# Design review: a minibinder for a Chitinophagaceae N-acetyltransferase domain

The target is an N-acetyltransferase domain-containing protein from Chitinophagaceae.

Target sequence: MNNLLETREGGALVVKVASQEEFDKIHQFNHETFADEIPQHEKREDGKLVDAFHEKNTYIVALEGEELVGMVCYNAIRPFSLDKKMDNLDSFLPPHHNLVEIRLFAVKKNKRKQGIAIAMLKHLIPSLVAKGYDLGVISASLKELELYHNIGAVPFGSLVGTKDVPYQPLYFHINNLKGAFKVEGK

Starting binder sequence: SDEMRIYILFDKNGNVLMVVTNEIIAEFGMTEEEFLEAVKALAKGEKIDPETMEKLLKIIKKYKV

A model of the two together, with the target as the first chain:
């Protein structure tokens, strides 16, 4: 009889780099999030949305048992999604050596505000540092701007996307993030 | 690295209780499979081998949020 710890049924959530066996779940999550919830994309009959940059993406996923409950991805091979949404991306950016684009950052609606996003960032940031990236770009929803500002992200350029689903391009120095996301060694 | 795995335990209210990596689990003498099974057993109130419980409690004490 041990009541020292009251944990949720189902055991631990895992955050890891996705392998091929998670891709089907990624495409389903992508559809649920970016075609159904945030209607940026047309709905599909099979309920799956393969990202246009899938072959270049590295995905970090949060799994609760067999269920994918969050993801984020990154890609360093140009053209970026953002390159297709604006002209002269590089002219907006500070000096850097290795640029990476972060996309598809989401947590399932009913699982938000439970630390899953933070856990995925705790995997993502060291992974980017280990690969030698020093500057990241992301297109953030307007609801998230204060969060990104608080970690040191800098807005640039005009809004991208559509009037109904606008995004603000941001850059951030991967080695100089603020707050809970500060890189080690400080 | 691409081989890092982060495990998150939640309390019954959905708050984060603990965050650990596969490297931390190994440092305390457990495989990831043993860790996951021990966490599941503890969550269900099932009996846990005393040695395994001691390792799990040491991890929780050190890494509890």
């Amino acid at each position: 009889m041990n009541n020292l710890l009251e944990t949720r049924e189902g055991g631990a959530l895992v955050v890891k780099v996705a392998s091929q066996e998670e891709f089907d779940k990624i495409h389903q999550f992508n559809h649920e999030t970016f075609a159904d919830e945030i209607p940026q994309h047309e709905k599909r009959e099979d309920g799956k949305l393969v990202d246009a940059f899938h072959e270049k993406n590295t995905y970090i996923v949060a799994l609760e048992g067999e269920e994918l409950v969050g993801m984020v991805c990154y890609n360093a091979i140009r053209p970026f999604s953002l390159d297709k949404k604006m002209d002269n991306l590089d002219s907006f950016l500070p000096p850097h050596h290795n640029l990476v684009e972060i996309r598809l950052f989401a947590v399932k609606k009913n699982k938000r505000k439970q630390g899953i996003a933070i856990a995925m960032l705790k995997h993502l940031i060291p992974s980017l540092v280990a690969k030698g990236y020093d500057l990241g770009v992301i297109s953030a929803s307007l609801k998230e701007l204060e969060l990104y500002h608080n970690i040191g992200a800098v807005p640039f350029g005009s809004l991208v996307g559509t009037k109904d689903v606008p995004y603000q391009p941001l850059y951030f120095h991967i080695n100089n993030l603020k707050g809970a996301f500060k890189v080690e060694g400080k | 690295s691409d081989e890092m795995r982060i495990y998150i335990l939640f309390d019954k209210n959905g708050n984060v209780l603990m965050v650990v990596t596969n490297e931390i689990i190994a440092e305390f003498g457990m495989t990831e499979e043993e860790f996951l099974e021990a966490v599941k057993a503890l969550a269900k109130g099932e009996k846990i081998d005393p040695e395994t419980m001691e390792k799990l409690l040491k991890i929780i004490k050190k890494y509890k949020v």

All structures, and every verdict on whether binding rises, falls or holds, are computed rather than measured.

## 1. Positions 14 and 16

The first mutant changes G to N at position 14 and V to G at position 16, both in a binder loop. G14 grazes target R8 and Q114, and V16 grazes target Q114 and G115.

Computed binding is essentially unchanged, and the starting design remains the parent sequence. Neither new residue keeps a steady contact. The binder shifts, its D2 loses a salt bridge to target K131, and the backbone hydrogen bond with target V15 passes from binder I6 to M4. New contacts may offset those lost.

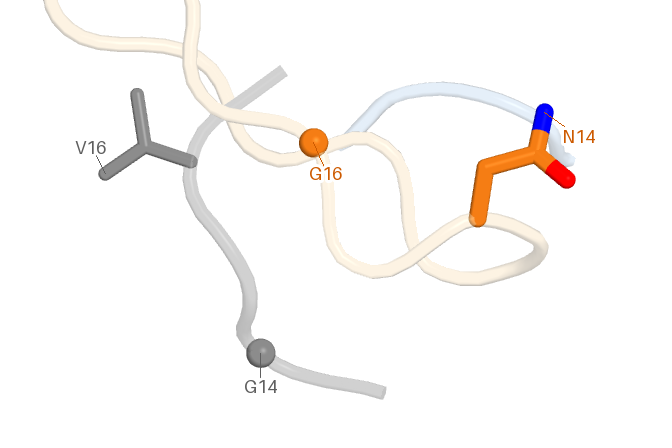
G to N at position 14 and V to G at position 16, with old side chains in gray and new in orange; target residues, otherwise blue, are too distant to appear. Dashes in these pictures mark polar contacts in a single prediction; a bond that most other predictions lack is treated as absent in the text.

## 2. Positions 9 and 14

Here the substitutions are L to Q at position 9 and G to P at position 14. L9, on the binder's first strand, rests against target A12, while G14 lies at the fringe of target R8 and Q114.

This mutant ranks far lower than the parent sequence and is dropped. No reliable complex is predicted. Glutamine may be too polar for the site, or proline may distort the loop.

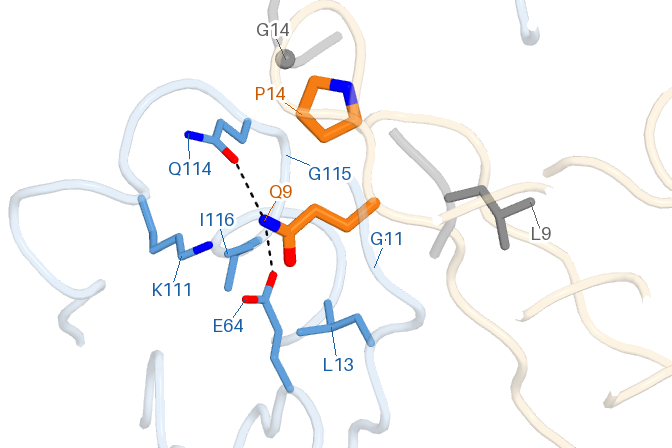
L to Q at position 9 and G to P at position 14, with target residues including G11, L13 and Q114.

## 3. Positions 7 and 12

Y to E at position 7 replaces a first-strand ring that lies against target A12 and V14. K to R at position 12 alters a loop residue that brushes target E6, T7 and R8.

The ranking stays about level, so the parent sequence is kept. In a shifted pose, binder E7 has no steady partner, but R12 meets target N3 and L4 and hydrogen-bonds to the N3 backbone. Either the tyrosine is dispensable or the new contacts compensate for it.

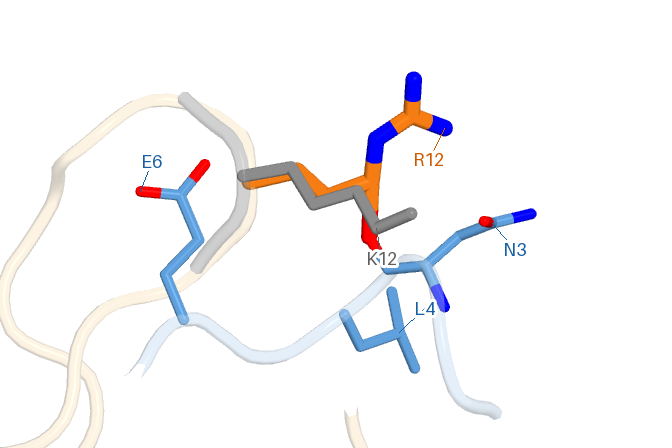
K to R at position 12 near target N3, L4 and E6, with the old binder overlaid on the new pose.

## 4. Positions 4 and 8

This mutant combines M to V at position 4 with I to M at position 8. Binder loop residue M4 touches target H123 and hydrogen-bonds to it through its own backbone. Binder I8 pairs its backbone with target L13 and nestles against L13 and A119.

Computed binding goes down sharply, and the binder cannot be placed with confidence. Both substitutions stay hydrophobic, so shape may be the issue: valine has less reach than methionine, and methionine lacks the branching that suits isoleucine to a strand.

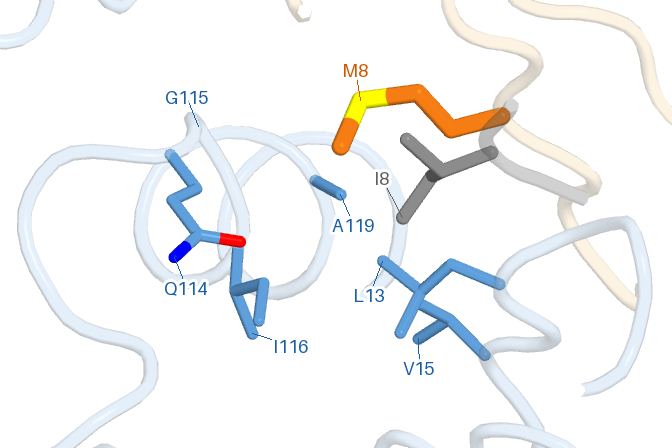
I to M at position 8, among target residues including L13, V15 and A119.

## 5. Positions 10 and 12

F to L at position 10 comes with K to L at position 12. F10, on the binder's first strand, shares a backbone hydrogen bond with target R8 and sits against R8, L13 and Q114. Binder K12 only skims the target loop from E6 to R8.

The pair ranks far below the parent sequence, with no dependable pose. Leucine may fail to fill the space of the flat aromatic ring, although the lost lysine charge could also matter.

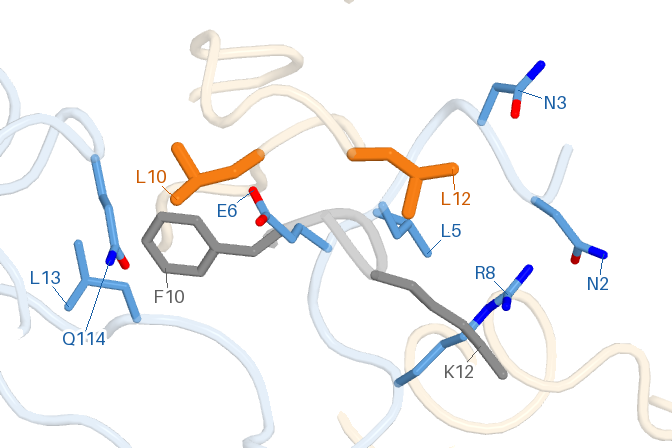
F to L at position 10 and K to L at position 12, with target residues including E6, R8, L13 and Q114.

## 6. Positions 4 and 39

The substitutions are M to Y at position 4, which contacts target H123, and V to H at position 39, where the binder's second helix meets target G11.

A large drop in computed binding follows, and the prediction settles on no credible complex. Both new residues bring rigid rings. Since glycine lets a neighbour approach closely, histidine may crowd target G11, but the tyrosine could equally be responsible.

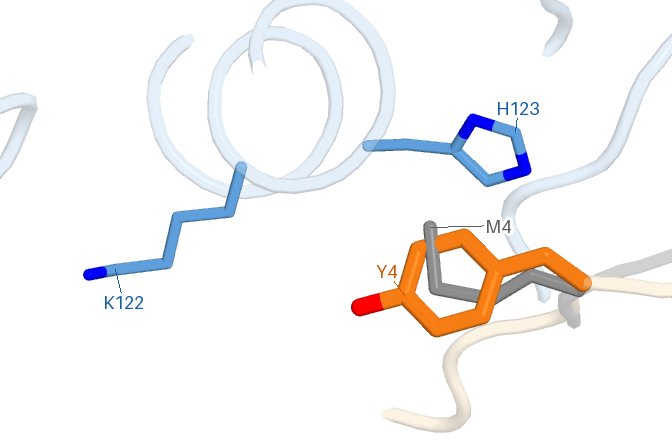
M to Y at position 4, beside target K122 and H123.

## 7. Positions 6 and 10

Two first-strand residues change: I to L at position 6 and F to A at position 10. I6 pairs its backbone with target V15 and leans on target helix residues K122 and H123. F10 covers target R8, L13 and Q114.

The mutant ranks lower. The pose shifts, binder L6 retains only target H123, and binder A10 has no steady contact. Removing the ring plausibly costs an anchor, though its effect cannot be separated from that of the leucine.

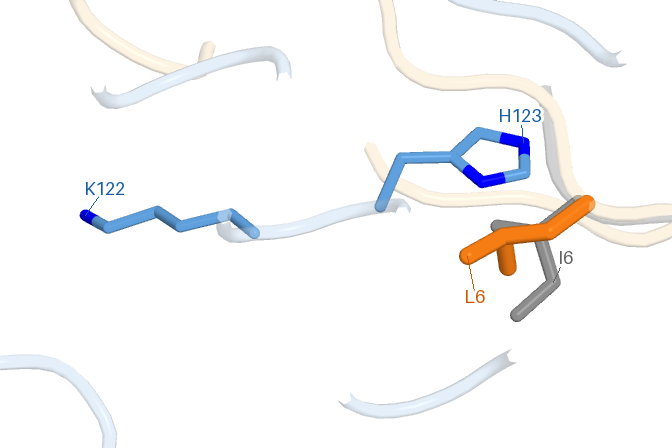
I to L at position 6 near target K122 and H123, with the old binder overlaid on the new pose.

## 8. Positions 6 and 17

I to F at position 6 enlarges the residue beside target V15, K122 and H123. L to D at position 17 puts a charge where the binder's second strand touches target L5.

Computed binding goes down steeply, leaving no trustworthy pose to inspect. Aspartate is costly to bury against leucine and is a poor strand former, which makes it a reasonable suspect. The larger ring may add to the loss.

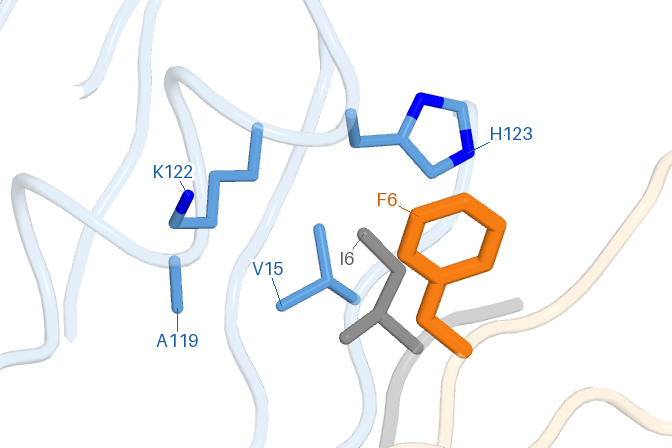
I to F at position 6, with target V15, A119, K122 and H123.

## 9. Positions 6 and 39

I to F at position 6 returns, now with V to L at position 39. In the parent sequence, I6 contacts target V15, K122 and H123, and V39 contacts target G11.

This combination ranks lower. Binder F6 preserves the isoleucine's contacts, while L39 loses hold of target G11. The ring can evidently be accommodated in the model, which suggests that aspartate contributes to the larger fall in mutant 8. It does not show that phenylalanine is harmless.

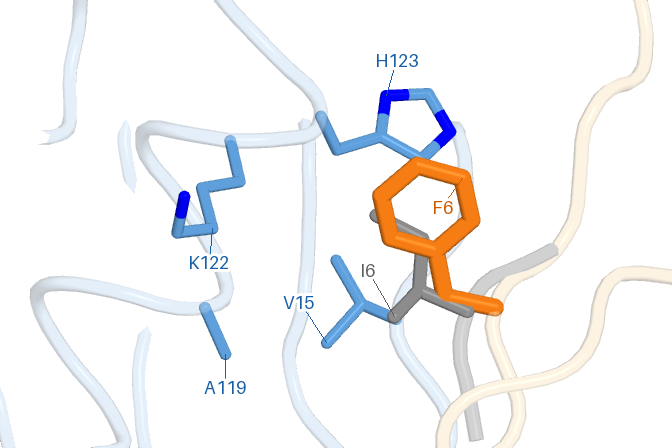
I to F at position 6 in this mutant, alongside target V15, A119, K122 and H123.

## 10. Positions 11 and 57

D to M at position 11 changes a loop residue in marginal contact with target E6, T7 and R8. L to V at position 57 changes a third-helix residue with no steady target partner.

Computed binding holds about steady, and neither substitution is carried forward. Binder M11 remains peripheral, V57 reaches target M1, and binder L42 picks up target L4. These added contacts near the target's N-terminus seem to be worth little.

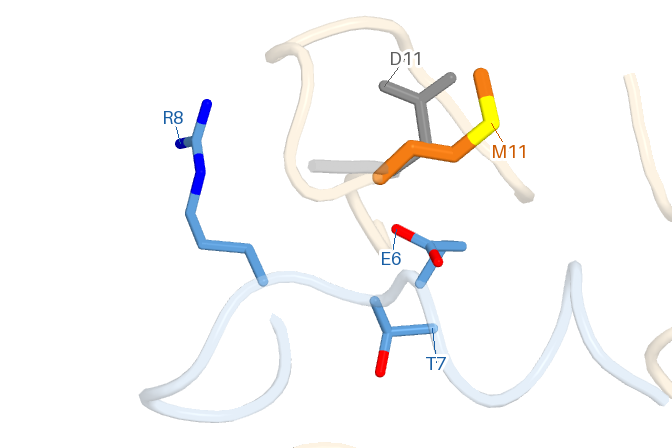
D to M at position 11, next to target E6, T7 and R8.

## 11. Positions 5 and 7

On the first strand, R to A at position 5 accompanies Y to R at position 7. R5 lightly touches target V15 and K16, and Y7 lies over target A12 and V14.

The result ranks far lower and yields no convincing complex. Loss of the tyrosine alone is an unlikely explanation, since mutant 3 tolerates glutamate there. Arginine may suit this nonpolar patch less well, or alanine may weaken the strand.

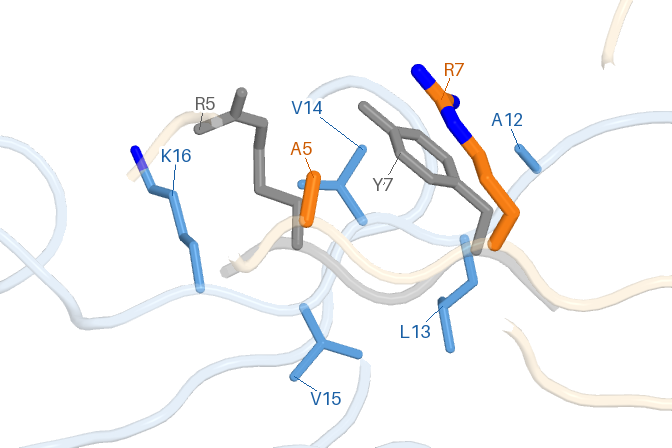
Y to R at position 7 and R to A at position 5, along target A12 through K16.

## 12. Positions 8 and 10

This mutant carries I to Y at position 8 and F to I at position 10. Both original residues touch target L13, with I8 also meeting target A119 and F10 meeting target R8 and Q114.

Computed binding goes down by a wide margin, and the binder's placement is uncertain. Tyrosine may overfill one site while isoleucine underfills the other, a reading consistent with mutants 4, 5 and 7.

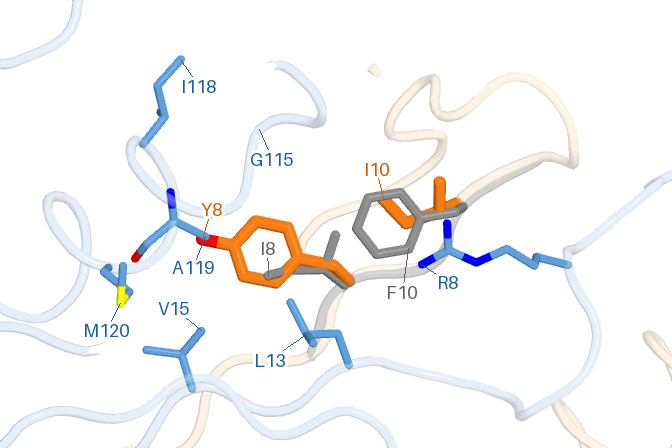
I to Y at position 8 and F to I at position 10, overlaid on the earlier pose, with target residues including R8, L13, V15 and A119.

## 13. Positions 6 and 60

The substitutions are I to K at position 6 and I to K at position 60. I6 engages target V15, K122 and H123, whereas I60, in the third helix, has no steady target contact.

The mutant ranks below the parent sequence. It adopts a different pose, with binder K6 touching target H123 and forming a backbone hydrogen bond to it, and K60 against target N3 and L4. A positive charge near target K122 may disfavor the original arrangement.

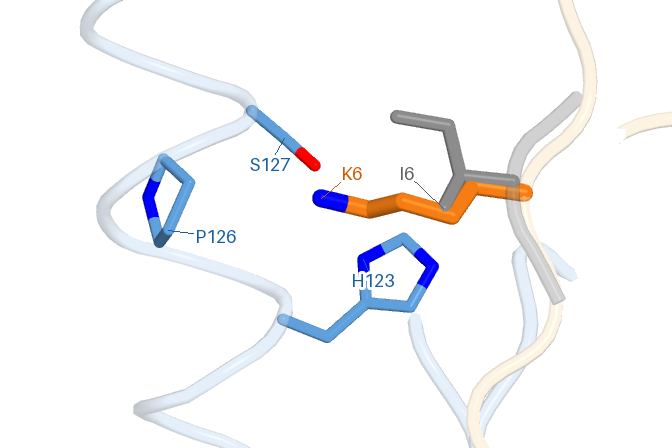
I to K at position 6 near target H123, P126 and S127, with the old binder overlaid on the new pose.

## 14. Positions 12 and 42

K to A at position 12 shortens the residue that skims target E6, T7 and R8. L to R at position 42 replaces a second-helix side chain resting on target N2 and L5.

Computed binding goes down, so the starting design is still the parent sequence. Binder A12 touches target E6, and R42 keeps target L5 but loses N2. Charged arginine is probably a poorer partner for that leucine, though the alanine may share the blame.

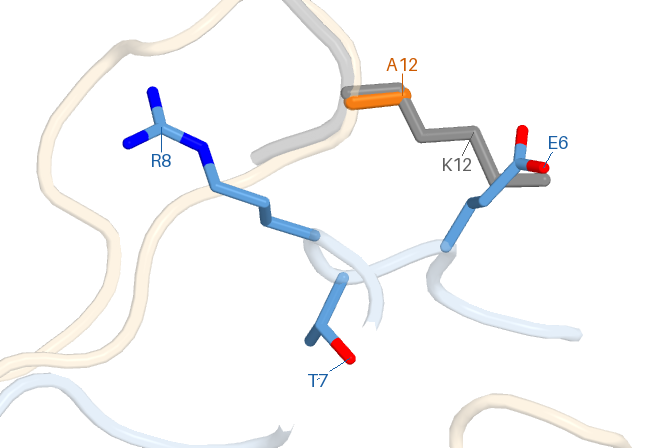
K to A at position 12, beside target E6, T7 and R8.

## 15. Positions 10 and 57

F to Y at position 10 adds a hydroxyl to the ring lying against target R8, L13 and Q114. L to K at position 57 adds a charge at a third-helix site without steady target contact.

This mutant ranks far higher and becomes the parent sequence. Binder Y10 keeps the phenylalanine's contacts and adds a hydrogen bond to the backbone of target Q114, while binder K12 gains a salt bridge with target E6. Tyrosine is the likelier cause, since it offers a polar bond without sacrificing the ring. Binder K57 has no steady contact, but an indirect contribution remains possible.

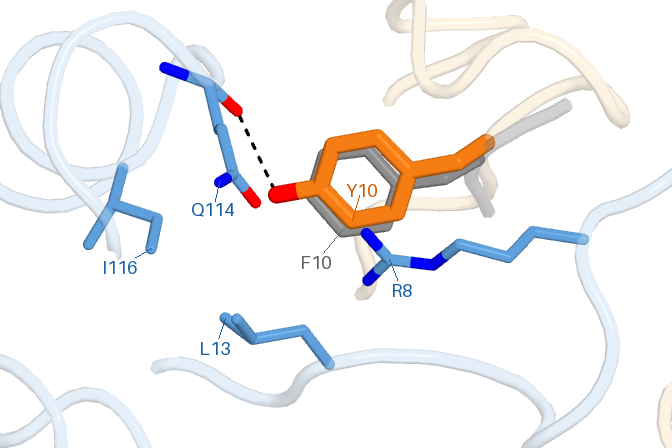
F to Y at position 10, with target R8, L13, Q114 and I116.

## 16. Positions 2 and 12

Two loop residues change: D to F at position 2 and K to N at position 12. D2 touches target V17 and forms a salt bridge with target K131. K12 now holds target E6 through both a salt bridge and a backbone hydrogen bond.

Against the new parent sequence, computed binding goes down. The binder docks differently, with the F2 backbone bonded to target H123 and N12 against target N3. Losing both charge pairs may explain this, although mutants 1 and 3 lose the one with target K131 at no evident cost.

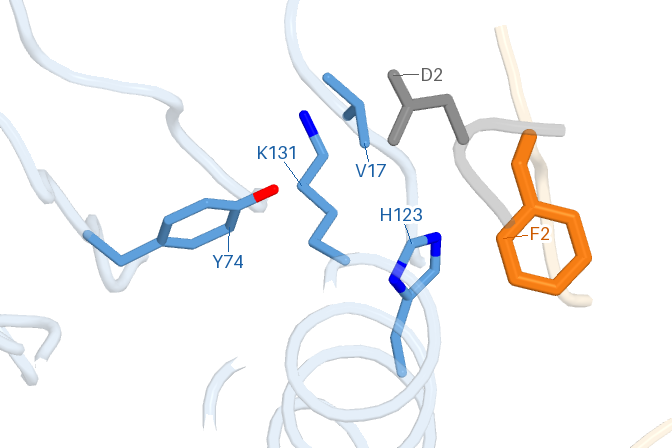
D to F at position 2, with target V17, Y74, H123 and K131.

## 17. Positions 4 and 11

M to Q at position 4 is paired with D to Y at position 11. M4 lies against target H123 and bonds to it through its backbone, while D11 grazes target E6, T7 and R8.

The mutant ranks much lower and is set aside. Binder Q4 still touches target H123 and pairs its backbone with target V15, while Y11 only brushes target E6. As the pose shifts, binder Y10 loses its backbone bond with target R8, V39 leaves target G11, and R5 leaves target K16. The cost may come from this wider displacement.

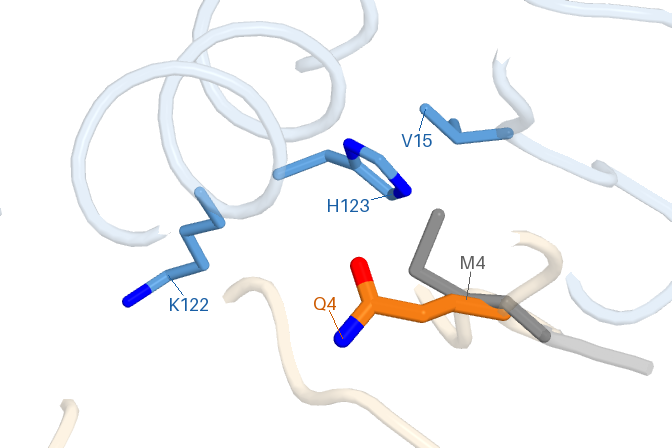
M to Q at position 4 near target V15, K122 and H123, with the old binder overlaid on the new pose.

## 18. Positions 13 and 47

The substitutions are N to D at position 13 and K to M at position 47. Both sit in binder loops and have no steady contact with the target.

Computed binding goes up, and both are carried forward. Neither new residue engages the target steadily, but nearby contacts rearrange. The backbone bond of binder Y10 moves from target R8 to E6, and that of binder K12 from target E6 to L4. K12 loses its salt bridge, and binder L9 gains contact with target L5. The effect appears indirect, and the contacts do not reveal which substitution is responsible.

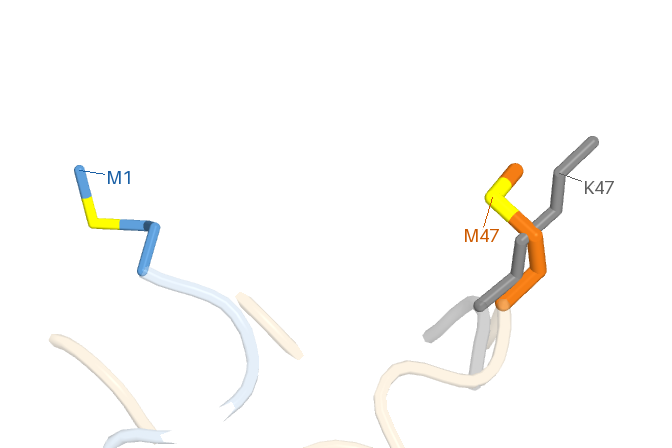
K to M at position 47, with target M1.

## What the predictions favor

Mutant 18 is the best design overall, ranking far above the start with a confidently predicted interface. It carries F to Y at position 10, N to D at position 13, K to M at position 47 and L to K at position 57.

Final binder sequence: SDEMRIYILYDKDGNVLMVVTNEIIAEFGMTEEEFLEAVKALAKGEMIDPETMEKLKKIIKKYKV

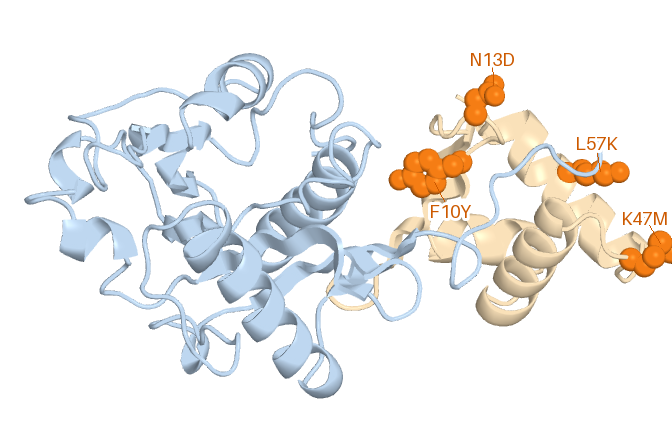
The final complex, with the target in pale blue, the binder in pale orange and side chains that differ from the start as orange spheres.

The predictions favor a binder whose first strand runs along the target, with the backbones of binder I6, I8 and Y10 bonded to target V15, L13 and E6 respectively. Because substitutions come in pairs, preferences at single positions are inferences. The clearest is tyrosine at position 10, which lies against target R8 and Q114 and bonds to the Q114 backbone. Isoleucine is favored at position 6, against target K122 and H123, and at position 8, against target L13 and A119. Flexible methionine at position 4 suits target H123.

Around that strand, the favored design keeps nonpolar L9, L17 and L42 on target L5, and compact V39 on target G11. Binder positions 7, 11, 12, 14 and 16 each accept at least one substitution with little change in computed binding.

The predictions argue against nonaromatic residues at position 10, against reshaping positions 4, 6, 8 or 39, and against polar or charged replacements for the leucines at positions 9, 17 and 42.